Scientist: The target is a head-tail adaptor protein from Alphaproteobacteria, or possibly one domain of it: MSGLLGGDLQEVFGSVFAPLLLDATITKVTLTDDGYGGFTETEQTAAAKGMVEAYSAYTRAQANIPSTDVKLIILQKDVAISPDLDSKITIRGQDYSIQAIEEDPAQAAWTIQGRPTNG

The starting design is a 92-residue minibinder: DNDEQKEKDLKELLDFLKFMIRFVRSIARQNNLDYPEFKKKISPPLEKIFSQILEIADSVDDPDFTEQLVDKYEELPEDFEDFIDRRKKKQQ

Where do they meet?

Colleague: The binder's first two helices cover a largely hydrophobic site. The target's helices supply Leu4, Leu5, Leu9, Val12, Phe13, Val16 and Phe17, its strands add Met51, Glu53, Ile73 and Leu75, and a loop brings in Asp104, Pro105 and Ala106. Every structure and binding effect here is computed, not measured, and reflects a model's judgment of the interface.

Scientist: Taking the start as the working design, what does glycine in place of Val60 do?

Colleague: It is expected to hurt. Neither residue keeps a steady hold on the target, so the contacts don't explain it. Glycine's flexibility may loosen the binder's second helix.

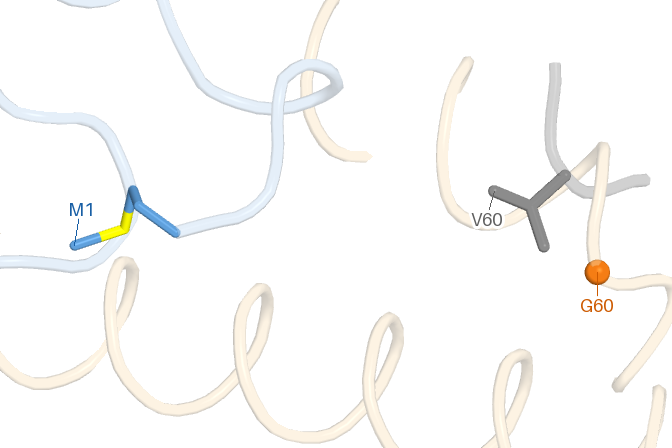
Glycine in place of Val60 near the target's Met1, with the old side chain gray, the new one orange and target residues blue. Each close-up shows one of several predicted models, with close polar atoms joined by dashes; the text goes by what most predictions agree on, which may be fewer bonds.

Scientist: And arginine in place of Ser26, on the first helix?

Colleague: Predicted binding is reduced. Serine touches the target's Met51 and hydrogen-bonds to Glu53. Arginine makes a salt bridge with that glutamate, but the binder's Arg29 loses its own, and the new positive charge sits near the target's Lys71. The exchange probably brings repulsion with little gain.

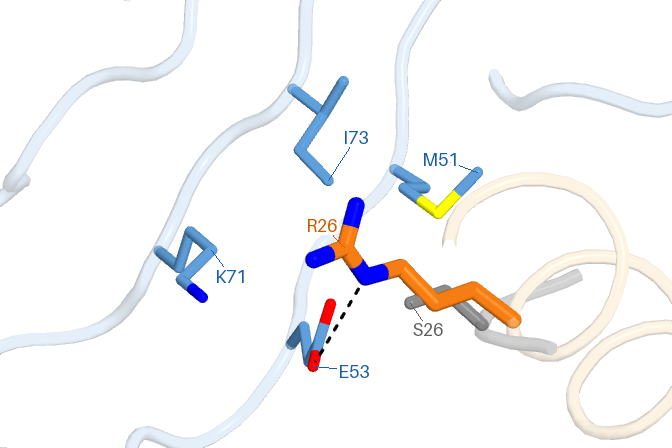
Arginine in place of Ser26, with the target's Met51, Glu53 and Lys71.

Scientist: What about tyrosine in place of Phe23?

Colleague: That variant is a far poorer predicted binder. On the first helix, phenylalanine nestles among the target's Phe13, Phe17, Leu21, Met51, Ile73 and Leu75. Tyrosine loses Leu21 and Leu75, which suggests this greasy pocket accommodates a hydroxyl badly.

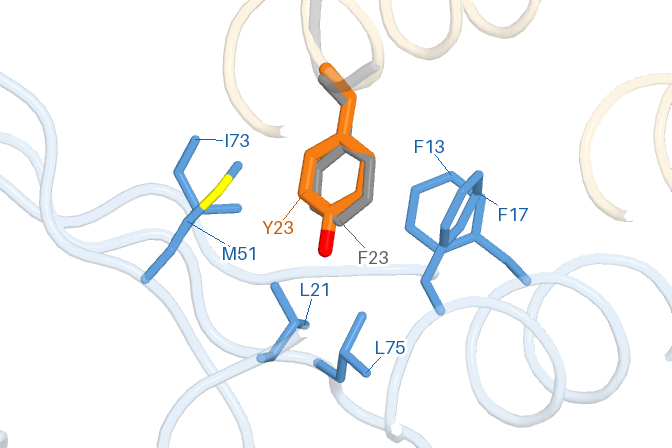
Tyrosine in place of Phe23, with the target's Phe13, Phe17, Leu21 and Leu75.

Scientist: How does asparagine in place of Phe16 fare?

Colleague: It is predicted to destabilize the complex greatly. The ring, also on the first helix, lies against the target's Leu9, Phe13, Asp104 and Ala106. Asparagine touches Leu5 and Pro105 instead, and the binder shifts position. A small polar group seems unable to fill that space.

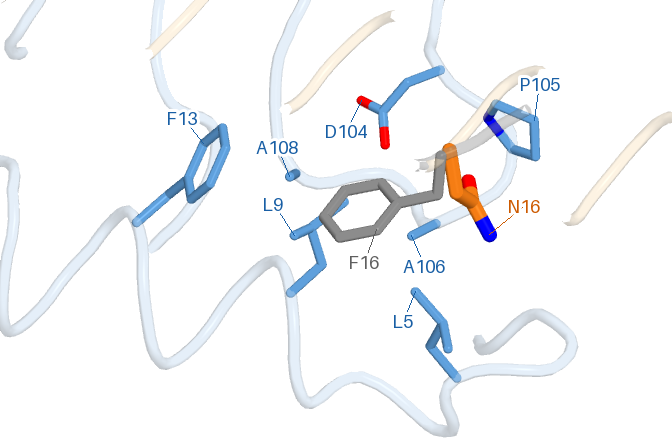
Asparagine in place of Phe16, with the target's Leu5, Leu9, Phe13 and Pro105.

Scientist: Suppose we put threonine in place of Val24.

Colleague: Predicted binding falls sharply. This first-helix valine rests on the target's Phe17, which threonine only grazes. The two are similar in shape, so the likely cost is trading a methyl for a hydroxyl beside a nonpolar ring.

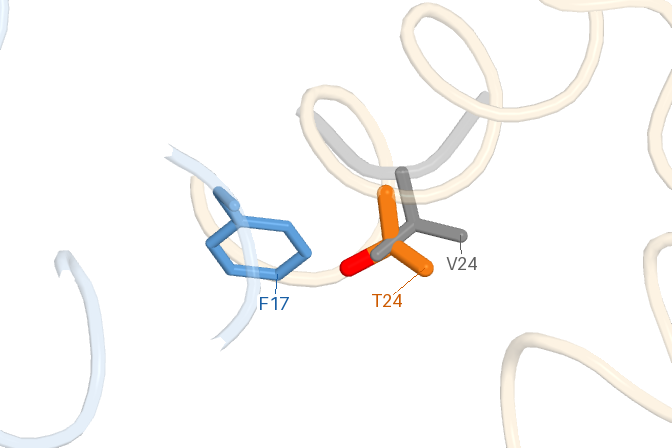
Threonine in place of Val24, with the target's Phe17.

Scientist: What about tyrosine in place of Phe16 together with lysine in place of Arg29?

Colleague: The pair is expected to hurt badly. Tyrosine keeps the target's Leu9, Phe13 and Ala106 but loses Asp104, while lysine fails to maintain arginine's salt bridge with Glu53. Either edit, or both, could be responsible.

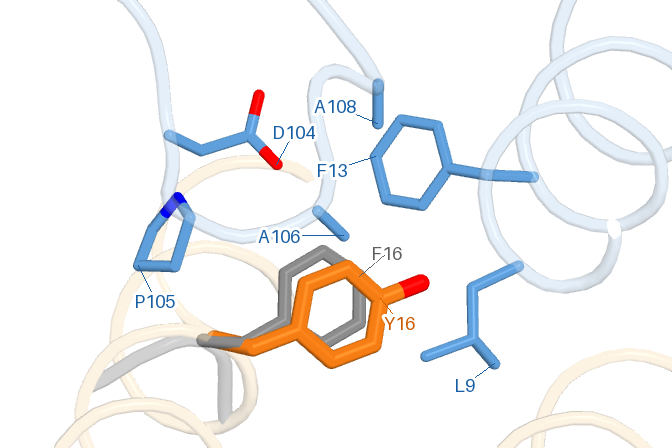
Tyrosine in place of Phe16, with the target's Leu9, Phe13, Asp104 and Ala106.

Scientist: And leucine in place of Phe16?

Colleague: It makes a much poorer predicted binder. Leucine holds the target's Leu9 and Ala106 and picks up Leu5 and Pro105, but gives up Phe13 and Asp104. Hydrophobicity alone apparently cannot replace a broad, flat ring.

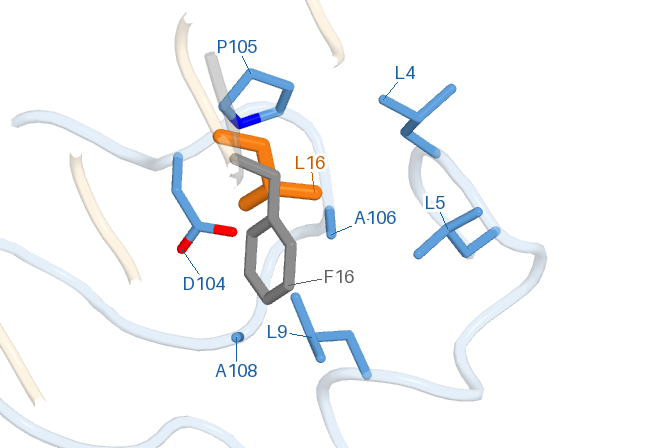
Leucine in place of Phe16, with the target's Leu5, Leu9, Pro105 and Ala106.

Scientist: What happens with methionine in place of Phe19, a turn farther along?

Colleague: Predicted binding is greatly reduced. Both residues touch the target's Phe13 and Asp104, although the binder's Phe16 now loses Asp104. The contacts explain little here, but a rigid ring may brace this patch better than a flexible chain.

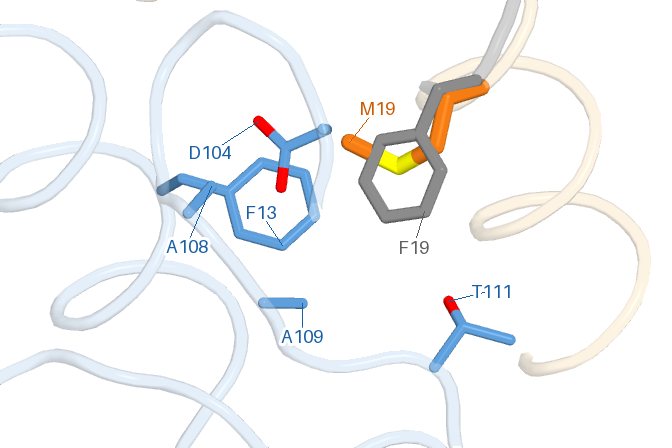
Methionine in place of Phe19, with the target's Phe13 and Asp104.

Scientist: On the second helix, how about alanine in place of Ile56 with glutamate in place of Ser59?

Colleague: Together they are predicted to destabilize the complex. Isoleucine covers the target's Leu4, Leu5 and Leu9, whereas alanine reaches only Leu4. Glutamate leans on Leu4, which serine hardly reached. Lost hydrophobic cover is a plausible cause, though the edits aren't separated.

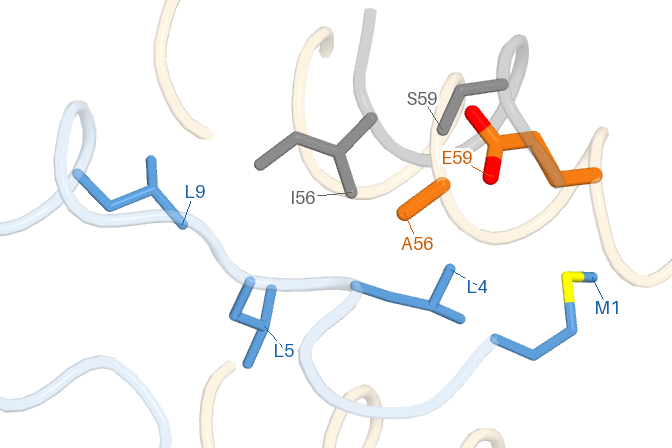
Alanine in place of Ile56 and glutamate in place of Ser59, with the target's Leu4, Leu5 and Leu9.

Scientist: What does tryptophan in place of Phe23 do?

Colleague: It is expected to hurt a great deal. Tryptophan keeps all of phenylalanine's pocket partners, but the binder's Met20, Val24 and Ile27 lose the target's Phe13, Phe17 and Leu21, respectively. The bulkier ring may prop its neighbors away. Taken with tyrosine, this suggests a pocket closely matched to phenylalanine.

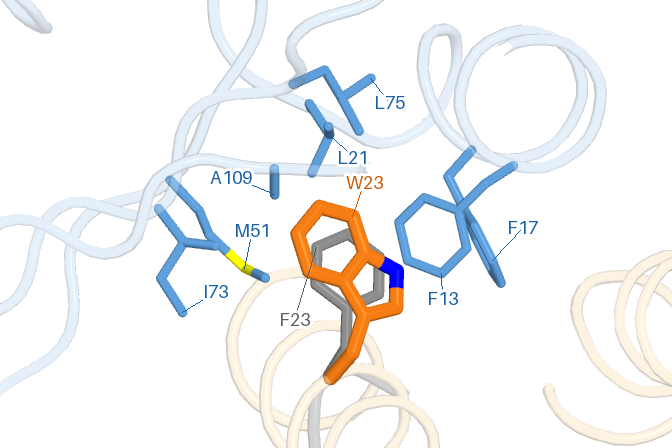
Tryptophan in place of Phe23, with the target's Phe13, Phe17 and Leu21.

Scientist: And threonine in place of Met20, on the same helix?

Colleague: That is predicted to stabilize the complex, and the variant becomes the working design. Threonine touches the target's Phe13, as methionine does. Meanwhile the binder's Lys48 gains the target's Val16, and its Ile49 gains Val12. Perhaps the shorter side chain lets the second helix settle more snugly.

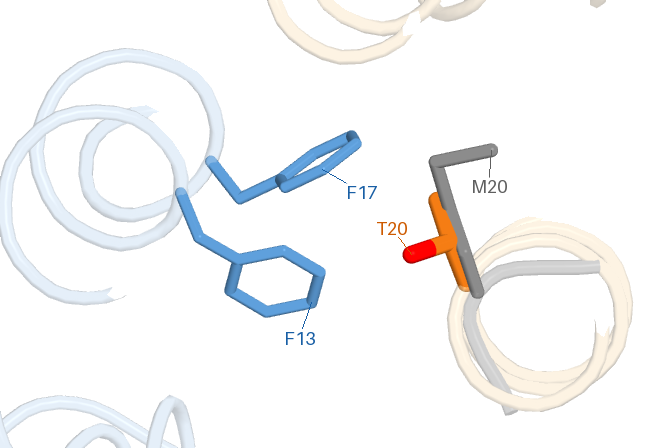
Threonine in place of Met20, with the target's Phe13 and Phe17.

Scientist: With Thr20 carried forward, what about tyrosine in place of Arg22?

Colleague: Predicted binding is reduced. This first-helix arginine has no lasting target contact, while tyrosine hydrogen-bonds to the target's Glu53 and Lys71 and lies against Ile73. Those gains don't explain the outcome, though pulling water from charged groups can cost more than new hydrogen bonds repay.

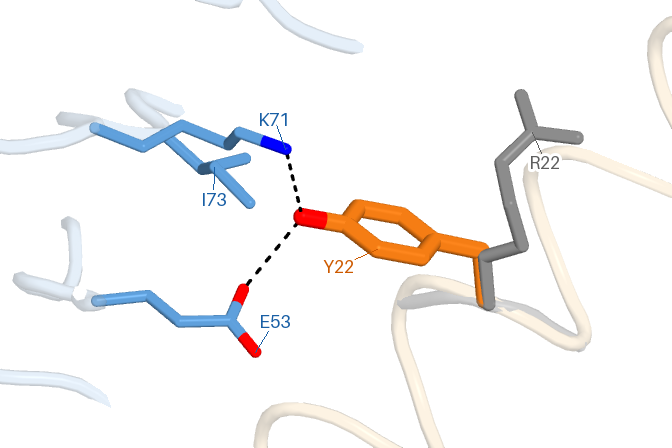
Tyrosine in place of Arg22, with the target's Glu53, Lys71 and Ile73.

Scientist: How does valine in place of Phe19 fare?

Colleague: It is a far poorer predicted binder. In the working design, phenylalanine spans the target's Phe13, Asp104 and Ala109, and valine retains only Asp104. Since methionine also does badly, both reach and ring shape probably matter.

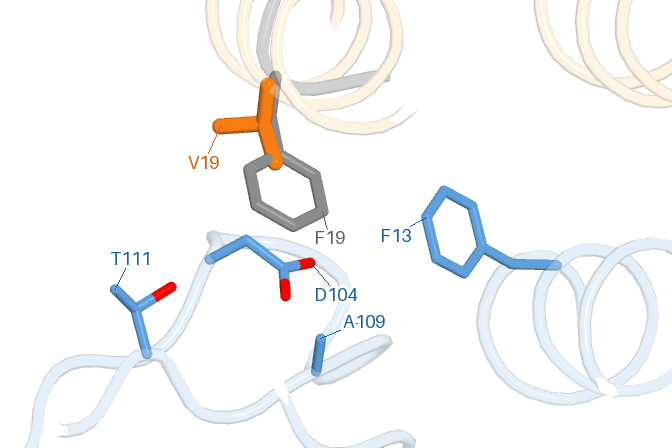
Valine in place of Phe19, with the target's Phe13, Asp104 and Ala109.

Scientist: And histidine in place of Phe16?

Colleague: That is expected to hurt. Histidine keeps the target's Leu9, Phe13 and Ala106 and hydrogen-bonds to Asp104, but loses Ala108, which phenylalanine reaches in the working design. A flat ring seems to preserve much of the fit, yet this smaller, more polar one falls short.

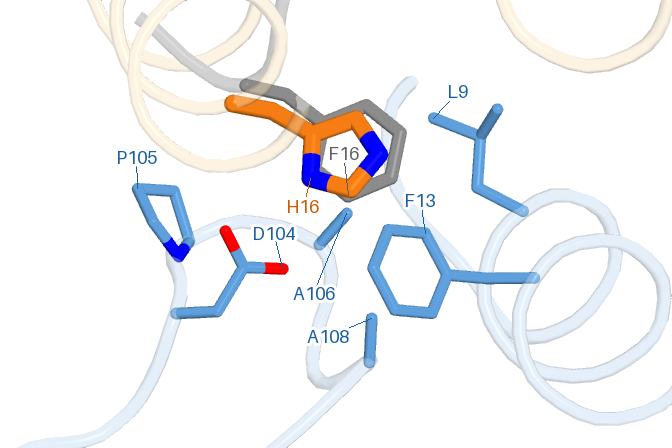
Histidine in place of Phe16, with the target's Leu9, Phe13, Asp104 and Ala108.

Scientist: What about tryptophan in place of Asp9 plus phenylalanine in place of Arg29, both on the first helix?

Colleague: The combination is predicted to destabilize the complex. Tryptophan, like aspartate, touches only the target's Leu4, and phenylalanine forfeits the salt bridge with Glu53 without finding another partner. That loss may matter, but no variant changes Arg29 alone.

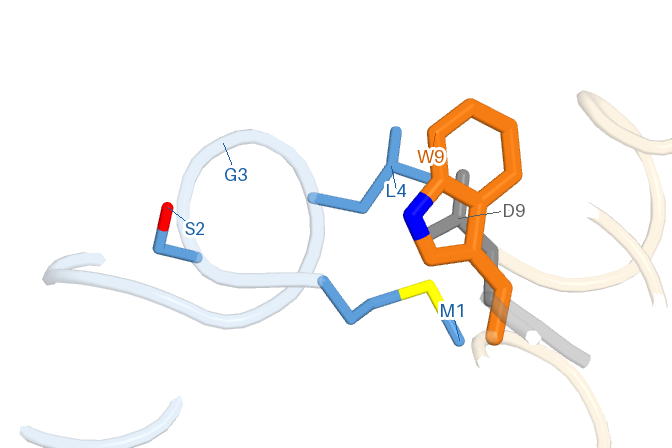
Tryptophan in place of Asp9, with the target's Met1 through Leu4.

Scientist: Suppose we combine methionine in place of Glu12 with tyrosine in place of Phe23.

Colleague: Predicted binding drops steeply. On the first helix, methionine keeps glutamate's contacts with the target's Leu5 and Pro105 and adds Met1. Tyrosine again loses Leu21 and Leu75. Given its earlier result alone, tyrosine is the likelier cause.

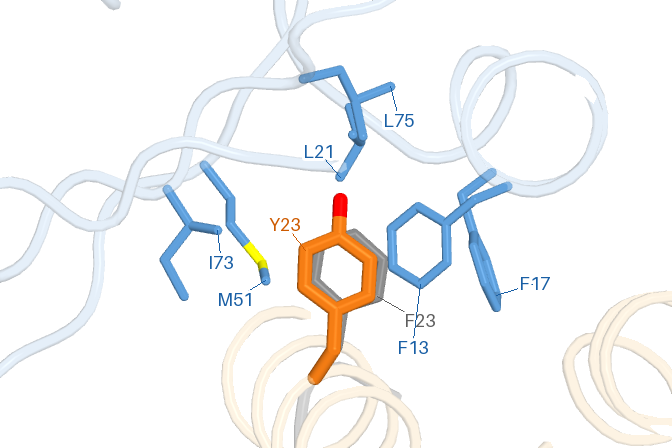
Tyrosine in place of Phe23, with the target's Leu21, Met51, Ile73 and Leu75.

Scientist: What does methionine in place of Phe16 do?

Colleague: It is expected to hurt severely. Methionine retains the target's Phe13, Asp104 and Ala106 but misses Leu9 and Ala108. Like leucine, it is nonpolar yet seems to lack the shape to span helix and loop as phenylalanine does.

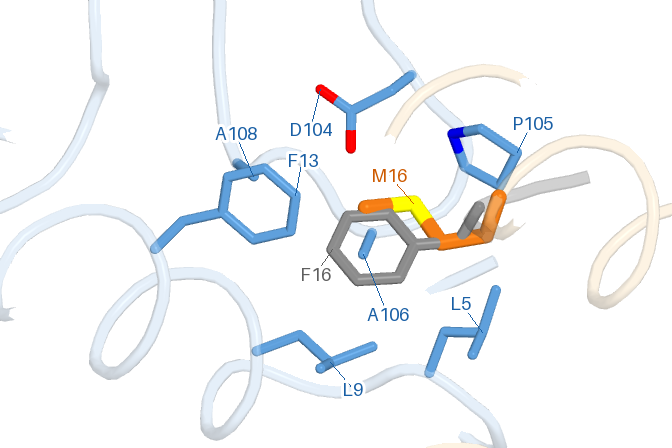
Methionine in place of Phe16, with the target's Leu9, Phe13, Asp104 and Ala108.

Scientist: And histidine in place of Pro45, on the second helix?

Colleague: The variant is a poorer predicted binder. Proline sits against the target's Val16 and Phe17, while histidine keeps only Val16, and the binder's Ile49 loses the target's Val12. A compact nonpolar ring probably suits this surface better.

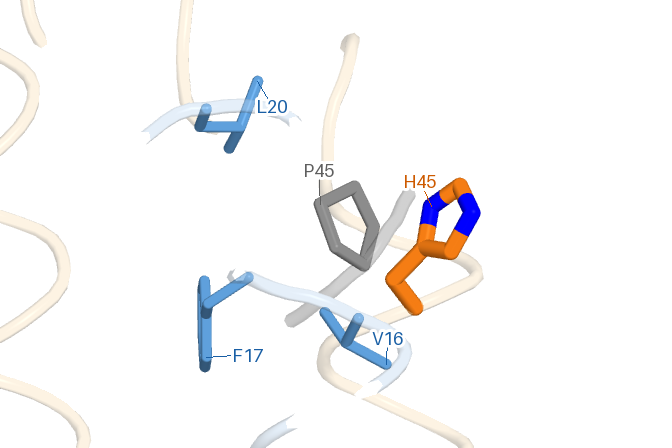
Histidine in place of Pro45, with the target's Val16, Phe17 and Leu20.

Scientist: How about lysine in place of Gln52 along with lysine in place of Asp58, on that same helix?

Colleague: Predicted binding is improved, and both edits join the working design. Gln52 touches the target's Val12, whereas Lys52 lies along Asp8 and Leu9 and forms a salt bridge with Asp8. Position 58 has no steady target contact before or after. The bridge is an appealing explanation, but neither edit is tested alone.

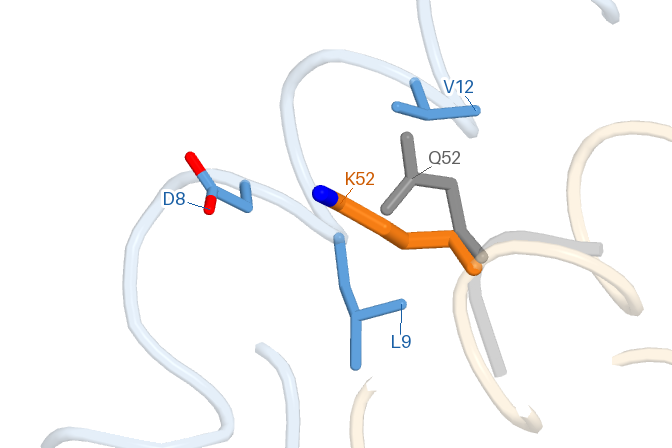
Lysine in place of Gln52, with the target's Asp8, Leu9 and Val12.

Scientist: Which design is best overall?

Colleague: The one carrying Thr20, Lys52 and Lys58. It is a far better predicted binder than the start, and its interface is modelled with confidence: DNDEQKEKDLKELLDFLKFTIRFVRSIARQNNLDYPEFKKKISPPLEKIFSKILEIAKSVDDPDFTEQLVDKYEELPEDFEDFIDRRKKKQQ

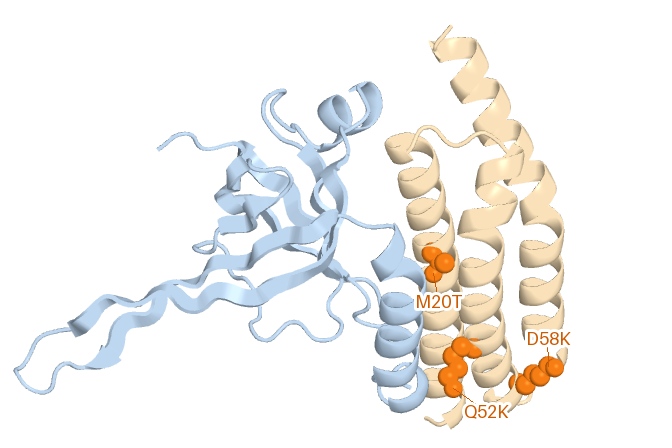
The final complex, with the target pale blue, the binder pale orange and side chains that differ from the start as orange spheres.

Scientist: So what does this target want from a binder?

Colleague: The predictions favor phenylalanines at binder positions 16, 19 and 23, gathered around the target's Phe13. The first two also reach the loop around Asp104, and the third fills the pocket by Phe17, Met51 and Ile73. Nearby, they prefer the binder's nonpolar Val24 and Pro45 against the target's Phe17, and compact threonine over methionine at 20. The binder's Ile56 probably helps by covering the target's leucines.

At the edges, the favored design has Ser26 and Arg29 facing the target's Glu53, and Lys52 facing its Asp8, though the evidence for Arg29 and Lys52 comes from paired edits.

The predictions argue against smaller, larger or more polar substitutes for the three rings, a hydroxyl at binder position 24, glycine at 60, and arginine at 26, close to the target's Lys71. They also caution against assuming that extra contacts make a better design.